Client: The target is thioredoxin from a flowering plant: MAEEGQVITCRTEAAWNEQIQKGNDSNKLIVVDFTASWCGPCRMIAPFLAELAKKLPTVTFLKVDVDELKTVAADWAVEAMPTFMFLKGGKIVDKIVGAKKEELQQTIAKHMNSASA
The starting nanobody is: EVQLVESGGGVVQPGGSLRLSCAASGFTFYIPTVYWYRQAAGIERELIARINPVDDTDYVDSVKGRFTISRDNSENTMYLQMNSLRAEDTGLYYCAKRRSGGSYRRRDFIWGQGTLVTVSS

Backbone model:
């Protein structure tokens, strides 16, 4: 079973920076799940996000625990969990606050197909 | 390793304008929080402006309305537009970012070499 279609957990700031750079260099849509272990809605949506990653290997899915990477969460002004940030071409192209499965799917579809010049 | 290089400093009369540039290599500015600091002779470096990854900006009161921080991700460059310059704006201007894995303490920042701004007649 290939592991390229999975949610990548960034446990250090170095790993986070590396993943952001790789995604930006490849011009892939990056979906960042800012989460916390104590967050019920985060736990409930996690399997859904994992399924999306399996189905969408051309999208980079990252997970950041706000308690493990407090400085990253602070820099990105994360105030509620889960927060999903959508990055493409080195820019934030969208944001979702809350465990909104339908909105998550629609927003991914919107931005994964808009890369052509 | 990540490097920051400031440019655009010079001598300008009171009321004049300058645009400082901070060129980065080894990362892109559209992801991290980036800061401008200045240092007058005999004084600690002071934070004067910042821009975070979600484009929130913040300025110290003494420059608010006169200075504008911005960035151009396509050129990996941050800018500080300085208008209505005053004598008290004289000093070395540094761009900075927090080192990966570091705290918000200044010793954990990556700094450029500084660019000198002199406001005098």
């Amino acid at each position: 079973m290939a592991e390229e279609g999975q949610v990548i957990t960034c446990r250090t700031e170095a790993a986070w920076n590396e993943q952001i750079q790789k995604g930006n260099d490849s011009n892939k849509l990056i979906v960042v799940d800012f989460t916390a272990s104590w967050c019920g809605p985060c736990r409930m949506i996690a399997p859904f996000l994992a399924e999306l990653a399996k189905k969408l290997p051309t999208v980079t899915f990252l997970k950041v625990d706000v308690d493990e990477l407090k400085t990253v969460a602070a820099d990105w002004a994360v105030e509620a969990m889960p927060t999903f940030m959508f990055l493409k071409g080195g820019k934030i192209v969208d944001k979702i606050v809350g465990a909104k499965k339908e909105e998550l799917q629609q927003t991914i579809a919107k931005h994964m197909n808009s890369a052509s010049a | 390793e990540v490097q920051l290089v400031e440019s655009g400093g010079g001598v300008v009369q009171p009321g004049g304008s300058l645009r400082l540039s901070c060129a980065a290599s080894g990362f892109t500015f559209y992801i991290p929080t980036v800061y401008w600091y200045r240092q007058a002779a005999g004084i600690e470096r002071e934070l004067i402006a910042r821009i975070n990854p979600v484009d929130d900006t913040d300025y110290v009161d003494s420059v608010k309305g006169r200075f504008t921080i911005s960035r151009d991700n396509s050129e990996n460059t941050m800018y500080l537009q300085m208008n209505s310059l005053r004598a008290e704006d004289t000093g070395l201007y540094y761009c900075a970012k927090r080192r990966s894995g570091g705290s918000y303490r200044r010793r954990d920042f990556i700094w450029g070499q500084g660019t000198l701004v002199t406001v005098s007649s």

Consultant: All structures and binding effects here are model predictions, so experiments might show something different.

Client: What does T to R at position 33 of the binder do?

Consultant: T33, in CDR1, only grazes the target's D75. The mutant scores below the starting design, which remains our reference. It has no reliable pose, though arginine may be too long for this spot.

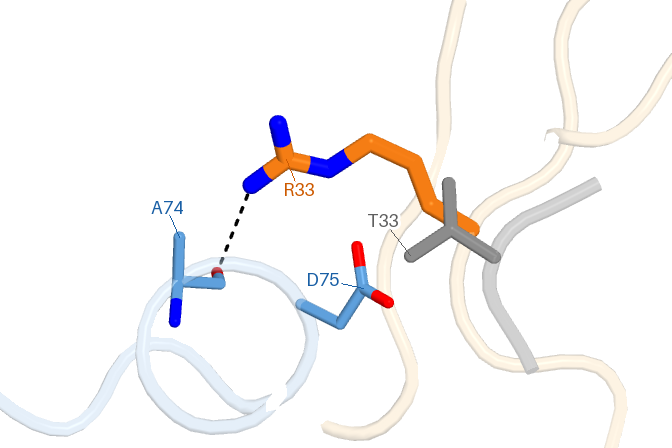
T to R at position 33 near target A74 and D75, with the old side chain gray, the new one orange and target residues blue. Each close-up shows one of several predicted models, with close polar atoms joined by dashes; the text follows the consensus of the predictions, so the two can differ.

Client: And G to E at position 101?

Consultant: G101, in CDR3, hydrogen-bonds through its backbone to target E13. Predicted affinity falls sharply. The mutant cannot be placed confidently, but a larger, acidic side chain could crowd the loop and repel E13.

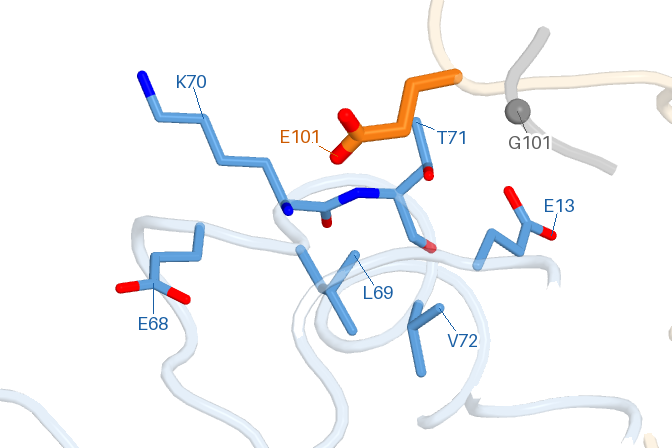
G to E at position 101, laid onto the reference pose, with target E13, E68 and T71.

Client: What about N to Y at position 52?

Consultant: N52, in CDR2, brushes target D75 and A77. This mutant comes out far behind in the prediction. Its binding mode is uncertain; perhaps the ring lacks room.

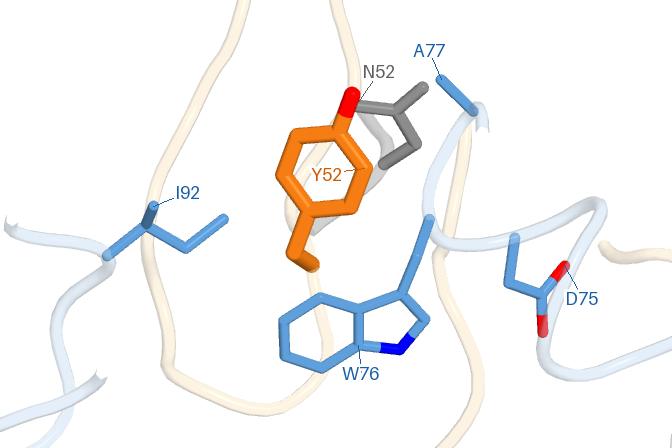
N to Y at position 52, with target D75, W76, A77 and I92.

Client: Suppose P to V at position 53 is paired with R to H at position 99?

Consultant: P53, in CDR2, rests against target D75 and W76, while R99, in CDR3, just reaches target E13. The pair is predicted to weaken binding greatly, and no dependable pose emerges. Losing proline's rigidity may matter, but the two effects cannot be separated.

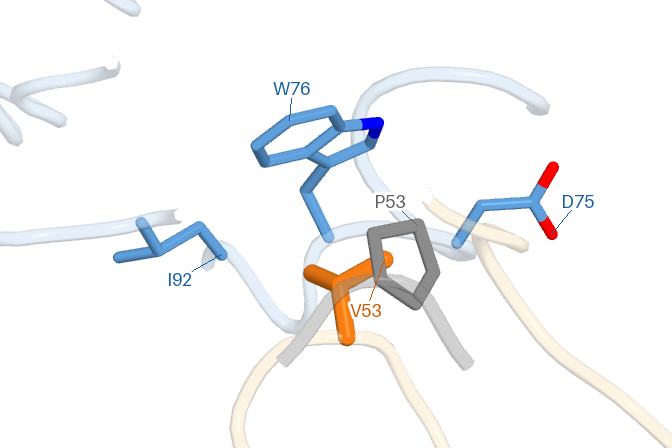
P to V at position 53, with target D75, W76 and I92.

Client: How does F to I at position 27 fare?

Consultant: F27, in CDR1, has only marginal contact with target Q21. Predicted affinity decreases. With no trustworthy pose, the contacts don't explain why, although the ring might support the loop's shape.

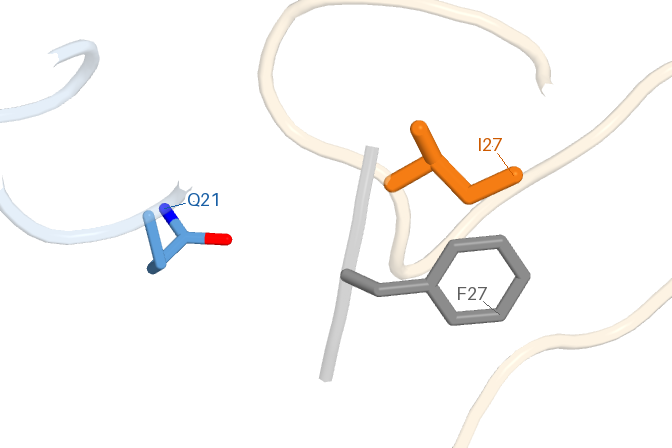
F to I at position 27, with target Q21.

Client: And S to E at position 100?

Consultant: S100, in CDR3, lies against target E13 and hydrogen-bonds to N17 and the backbone of A14. Predicted affinity rises sharply, and this mutant becomes the reference. E100 keeps the N17 bond and packs against both E13 and A14. Its longer side chain probably covers more of that helix, outweighing the like charge nearby.

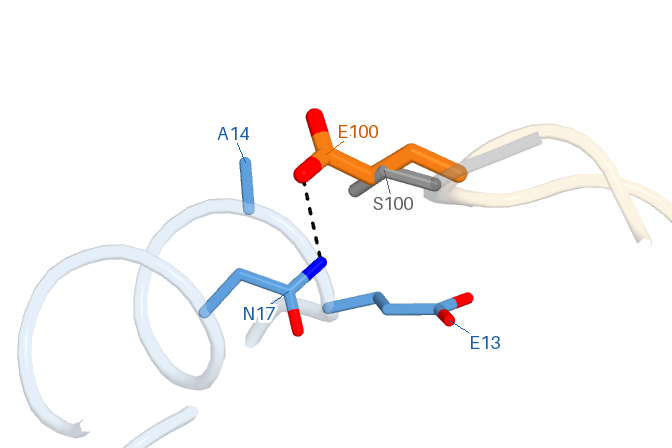
S to E at position 100, with target E13, A14 and N17.

Client: What happens with Y to F at position 30?

Consultant: Y30, in CDR1, touches target G90 in the starting design but has no stable contact in the reference. The mutant comes out ahead in the prediction and is carried forward. F30 settles against target I20, W76, L87 and G90, and binder T28 gains a hydrogen bond to target Q21. Without the hydroxyl, the ring may seat more easily on this largely nonpolar patch, at least with the loop as it stands.

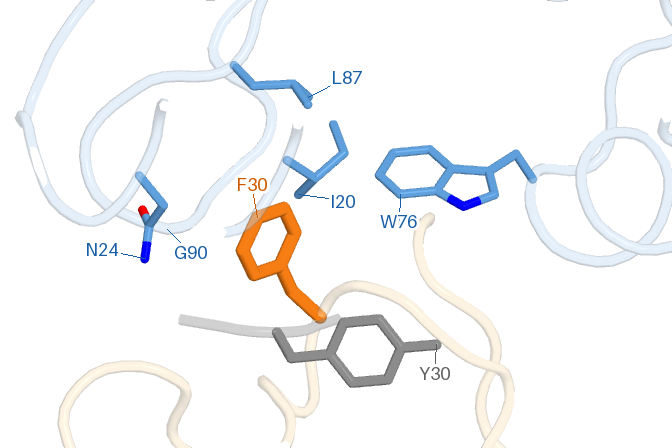
Y to F at position 30, with the old binder laid onto the new pose beside target I20, W76, L87 and G90.

Client: What about P to K at position 53?

Consultant: P53 still sits against target D75 and W76. The mutant scores far below the reference and lacks a convincing pose. Like the valine mutant, it suggests that a compact, rigid proline suits this position.

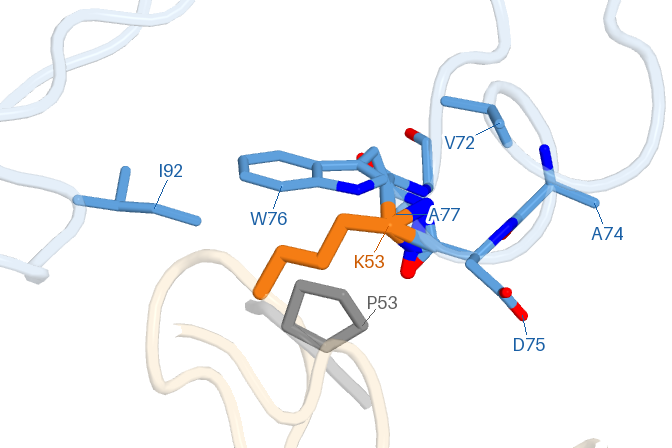
P to K at position 53, with target D75, W76, A77 and I92.

Client: And G to Y at position 101?

Consultant: G101 still makes its backbone bond to target E13. The substitution is predicted to weaken binding severely. Y101 finds no lasting contact, and the pose shifts. Binder F29 meets target I20, but the binder loses T28's bond to Q21, I31's backbone bond to W76 and R98's salt bridge to E13. As with glutamate, bulk seems poorly tolerated.

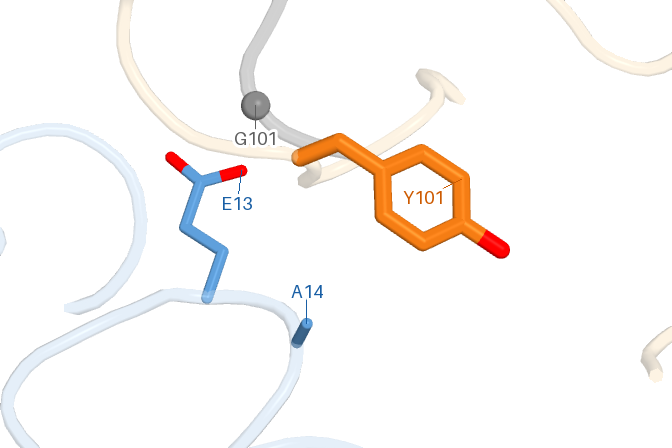
G to Y at position 101, with target E13 and A14.

Client: How about P to H at position 32 with T to V at position 33?

Consultant: In the reference's CDR1, P32 skims target D75 and T33 now hydrogen-bonds to it. Predicted affinity increases, so both substitutions join the reference. H32 grazes target N17, V33 packs against D75, and binder I31 gains packing on target W76. Lost are T28's bond to Q21, F30's contact with W76 and P53's with D75. Valine, unlike arginine, preserves threonine's size, and removing proline may let the loop resettle, but neither can be credited alone.

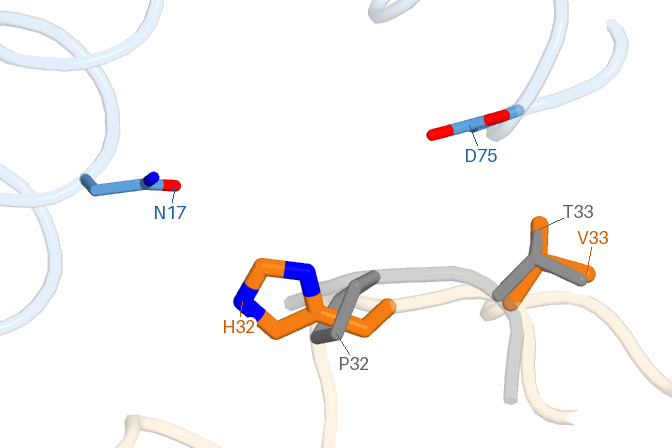
P to H at position 32 and T to V at position 33, with target N17 and D75.

Client: What does F to Y at position 30 do in this setting?

Consultant: F30 now contacts target I20, N24, L87, G90 and K91. Predicted affinity is essentially unchanged, and the reference keeps phenylalanine. Y30 makes the same contacts and adds a hydrogen bond to N24. With the altered loop, that bond may offset the cost of burying the hydroxyl.

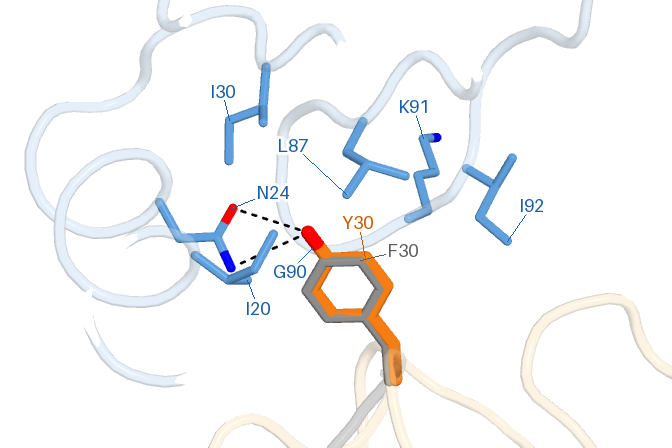
F to Y at position 30, with target I20, N24, L87, G90 and K91.

Client: And T to S at position 28?

Consultant: T28, in CDR1, lightly touches target I20 and Q21. The mutant comes out behind in the prediction. S28 hydrogen-bonds to Q21 and binder P53 regains target D75, but binder N52 loses its bond to the D75 backbone. That rearrangement may cost more than the new bond provides.

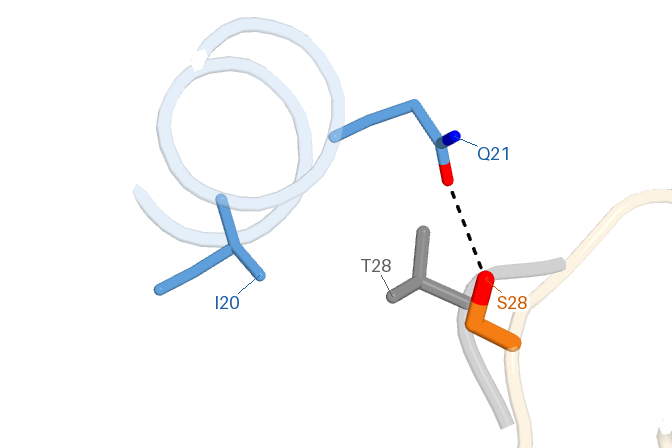
T to S at position 28, with target I20 and Q21.

Client: What about F to L at position 30?

Consultant: F30 spans the target patch from I20 and N24 to L87, G90 and K91. Predicted affinity falls steeply. L30 retains only G90 and K91. Binder I31 picks up target W16 and N17, and P53 picks up D75, but N52's bond to D75 disappears. Leucine apparently lacks the breadth to cover the patch.

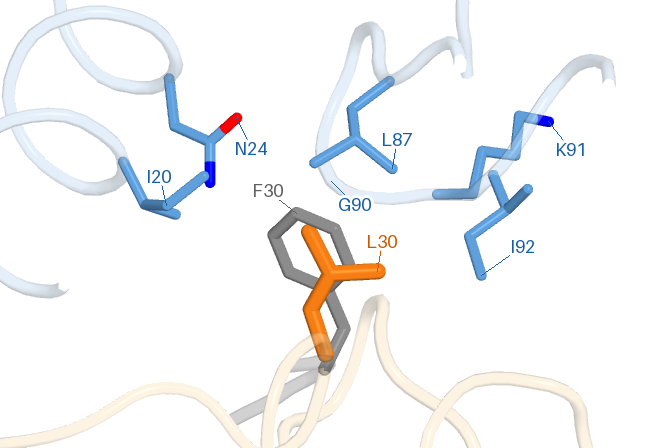
F to L at position 30, with target I20, N24, L87, G90 and K91.

Client: Suppose G to S at position 101 comes with Y to D at position 104?

Consultant: G101 bonds to target E13, while Y104, also in CDR3, leans on target T71 and hydrogen-bonds to its backbone and to D75. The mutant scores below the reference. S101 preserves the backbone bond, but D104 holds no consistent contact. Binder I31 and P53 gain packing on target N17 and D75, respectively. Losing tyrosine's contacts is the likelier cause, though serine could contribute.

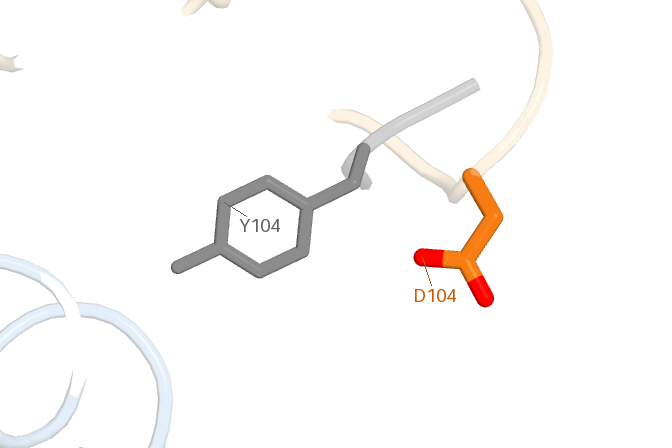
Y to D at position 104, with the old binder laid onto the new pose and no target residue near enough to draw.

Client: How does F to Q at position 30 fare?

Consultant: The F30 ring covers target I20, N24, L87, G90 and K91. Predicted affinity decreases by a wide margin. Q30 touches only K91, and at target D75 the binder again trades N52's bond for P53's packing. A flexible, polar side chain seems a poor replacement for an aromatic face.

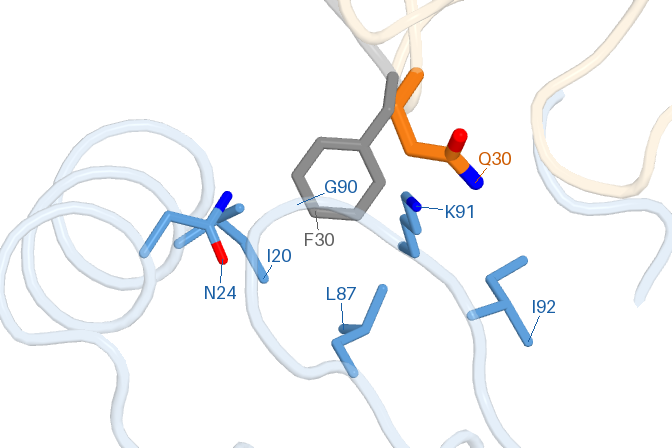
F to Q at position 30, with target I20, N24, L87, G90 and K91.

Client: And H to S at position 32?

Consultant: H32 makes only glancing contact with target N17. The mutant scores about level with the reference, which stays. S32 has no persistent contact. Binder V54 gains packing on target W76, and Y104 gains packing on A74 and a bond to the D75 backbone, while I31 loses its backbone bond to W76. Histidine itself therefore appears dispensable.

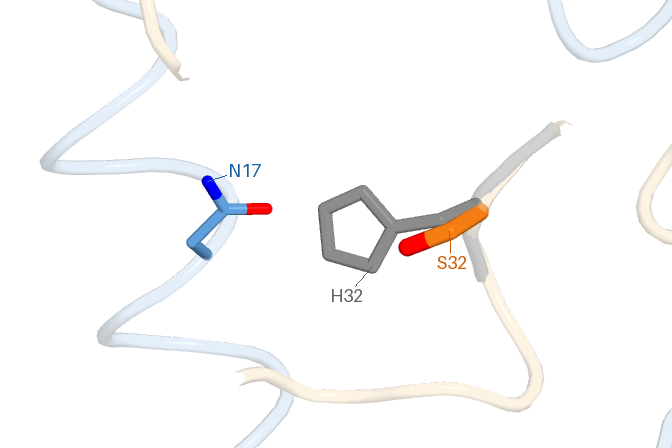
H to S at position 32, with target N17.

Client: Which design ranks highest overall?

Consultant: The one combining Y to F at position 30, P to H at position 32, T to V at position 33 and S to E at position 100. It comes out far ahead of the start in the prediction, with a confidently modelled interface.
Its sequence is: EVQLVESGGGVVQPGGSLRLSCAASGFTFFIHVVYWYRQAAGIERELIARINPVDDTDYVDSVKGRFTISRDNSENTMYLQMNSLRAEDTGLYYCAKRREGGSYRRRDFIWGQGTLVTVSS

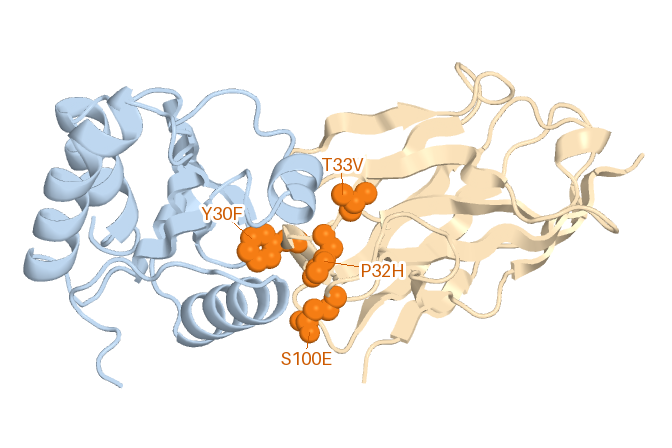
The whole final complex, with the target pale blue, the binder pale orange and side chains that differ from the start as orange spheres.

Client: So what does this target want from a binder?

Consultant: The predictions favor an aromatic ring at binder position 30, covering the target patch around I20 and L87; with H32 and V33 present, phenylalanine and tyrosine do about equally well. Nearby, binder I31 and P53 supply nonpolar packing against target W76, while compact V33 and hydrogen-bonding N52 engage target D75.

In CDR3, they favor glutamate at 100 against target E13, A14 and N17, and glycine at 101. Binder R98 forms salt bridges with target E13 and D75, and Y104 bonds to target T71 and D75.

They disfavor large side chains at binder positions 33, 52 and 101, leucine or glutamine at 30, and replacing P53. Even lightly engaged F27 and T28 are better kept, whereas position 32 accepts either histidine or serine.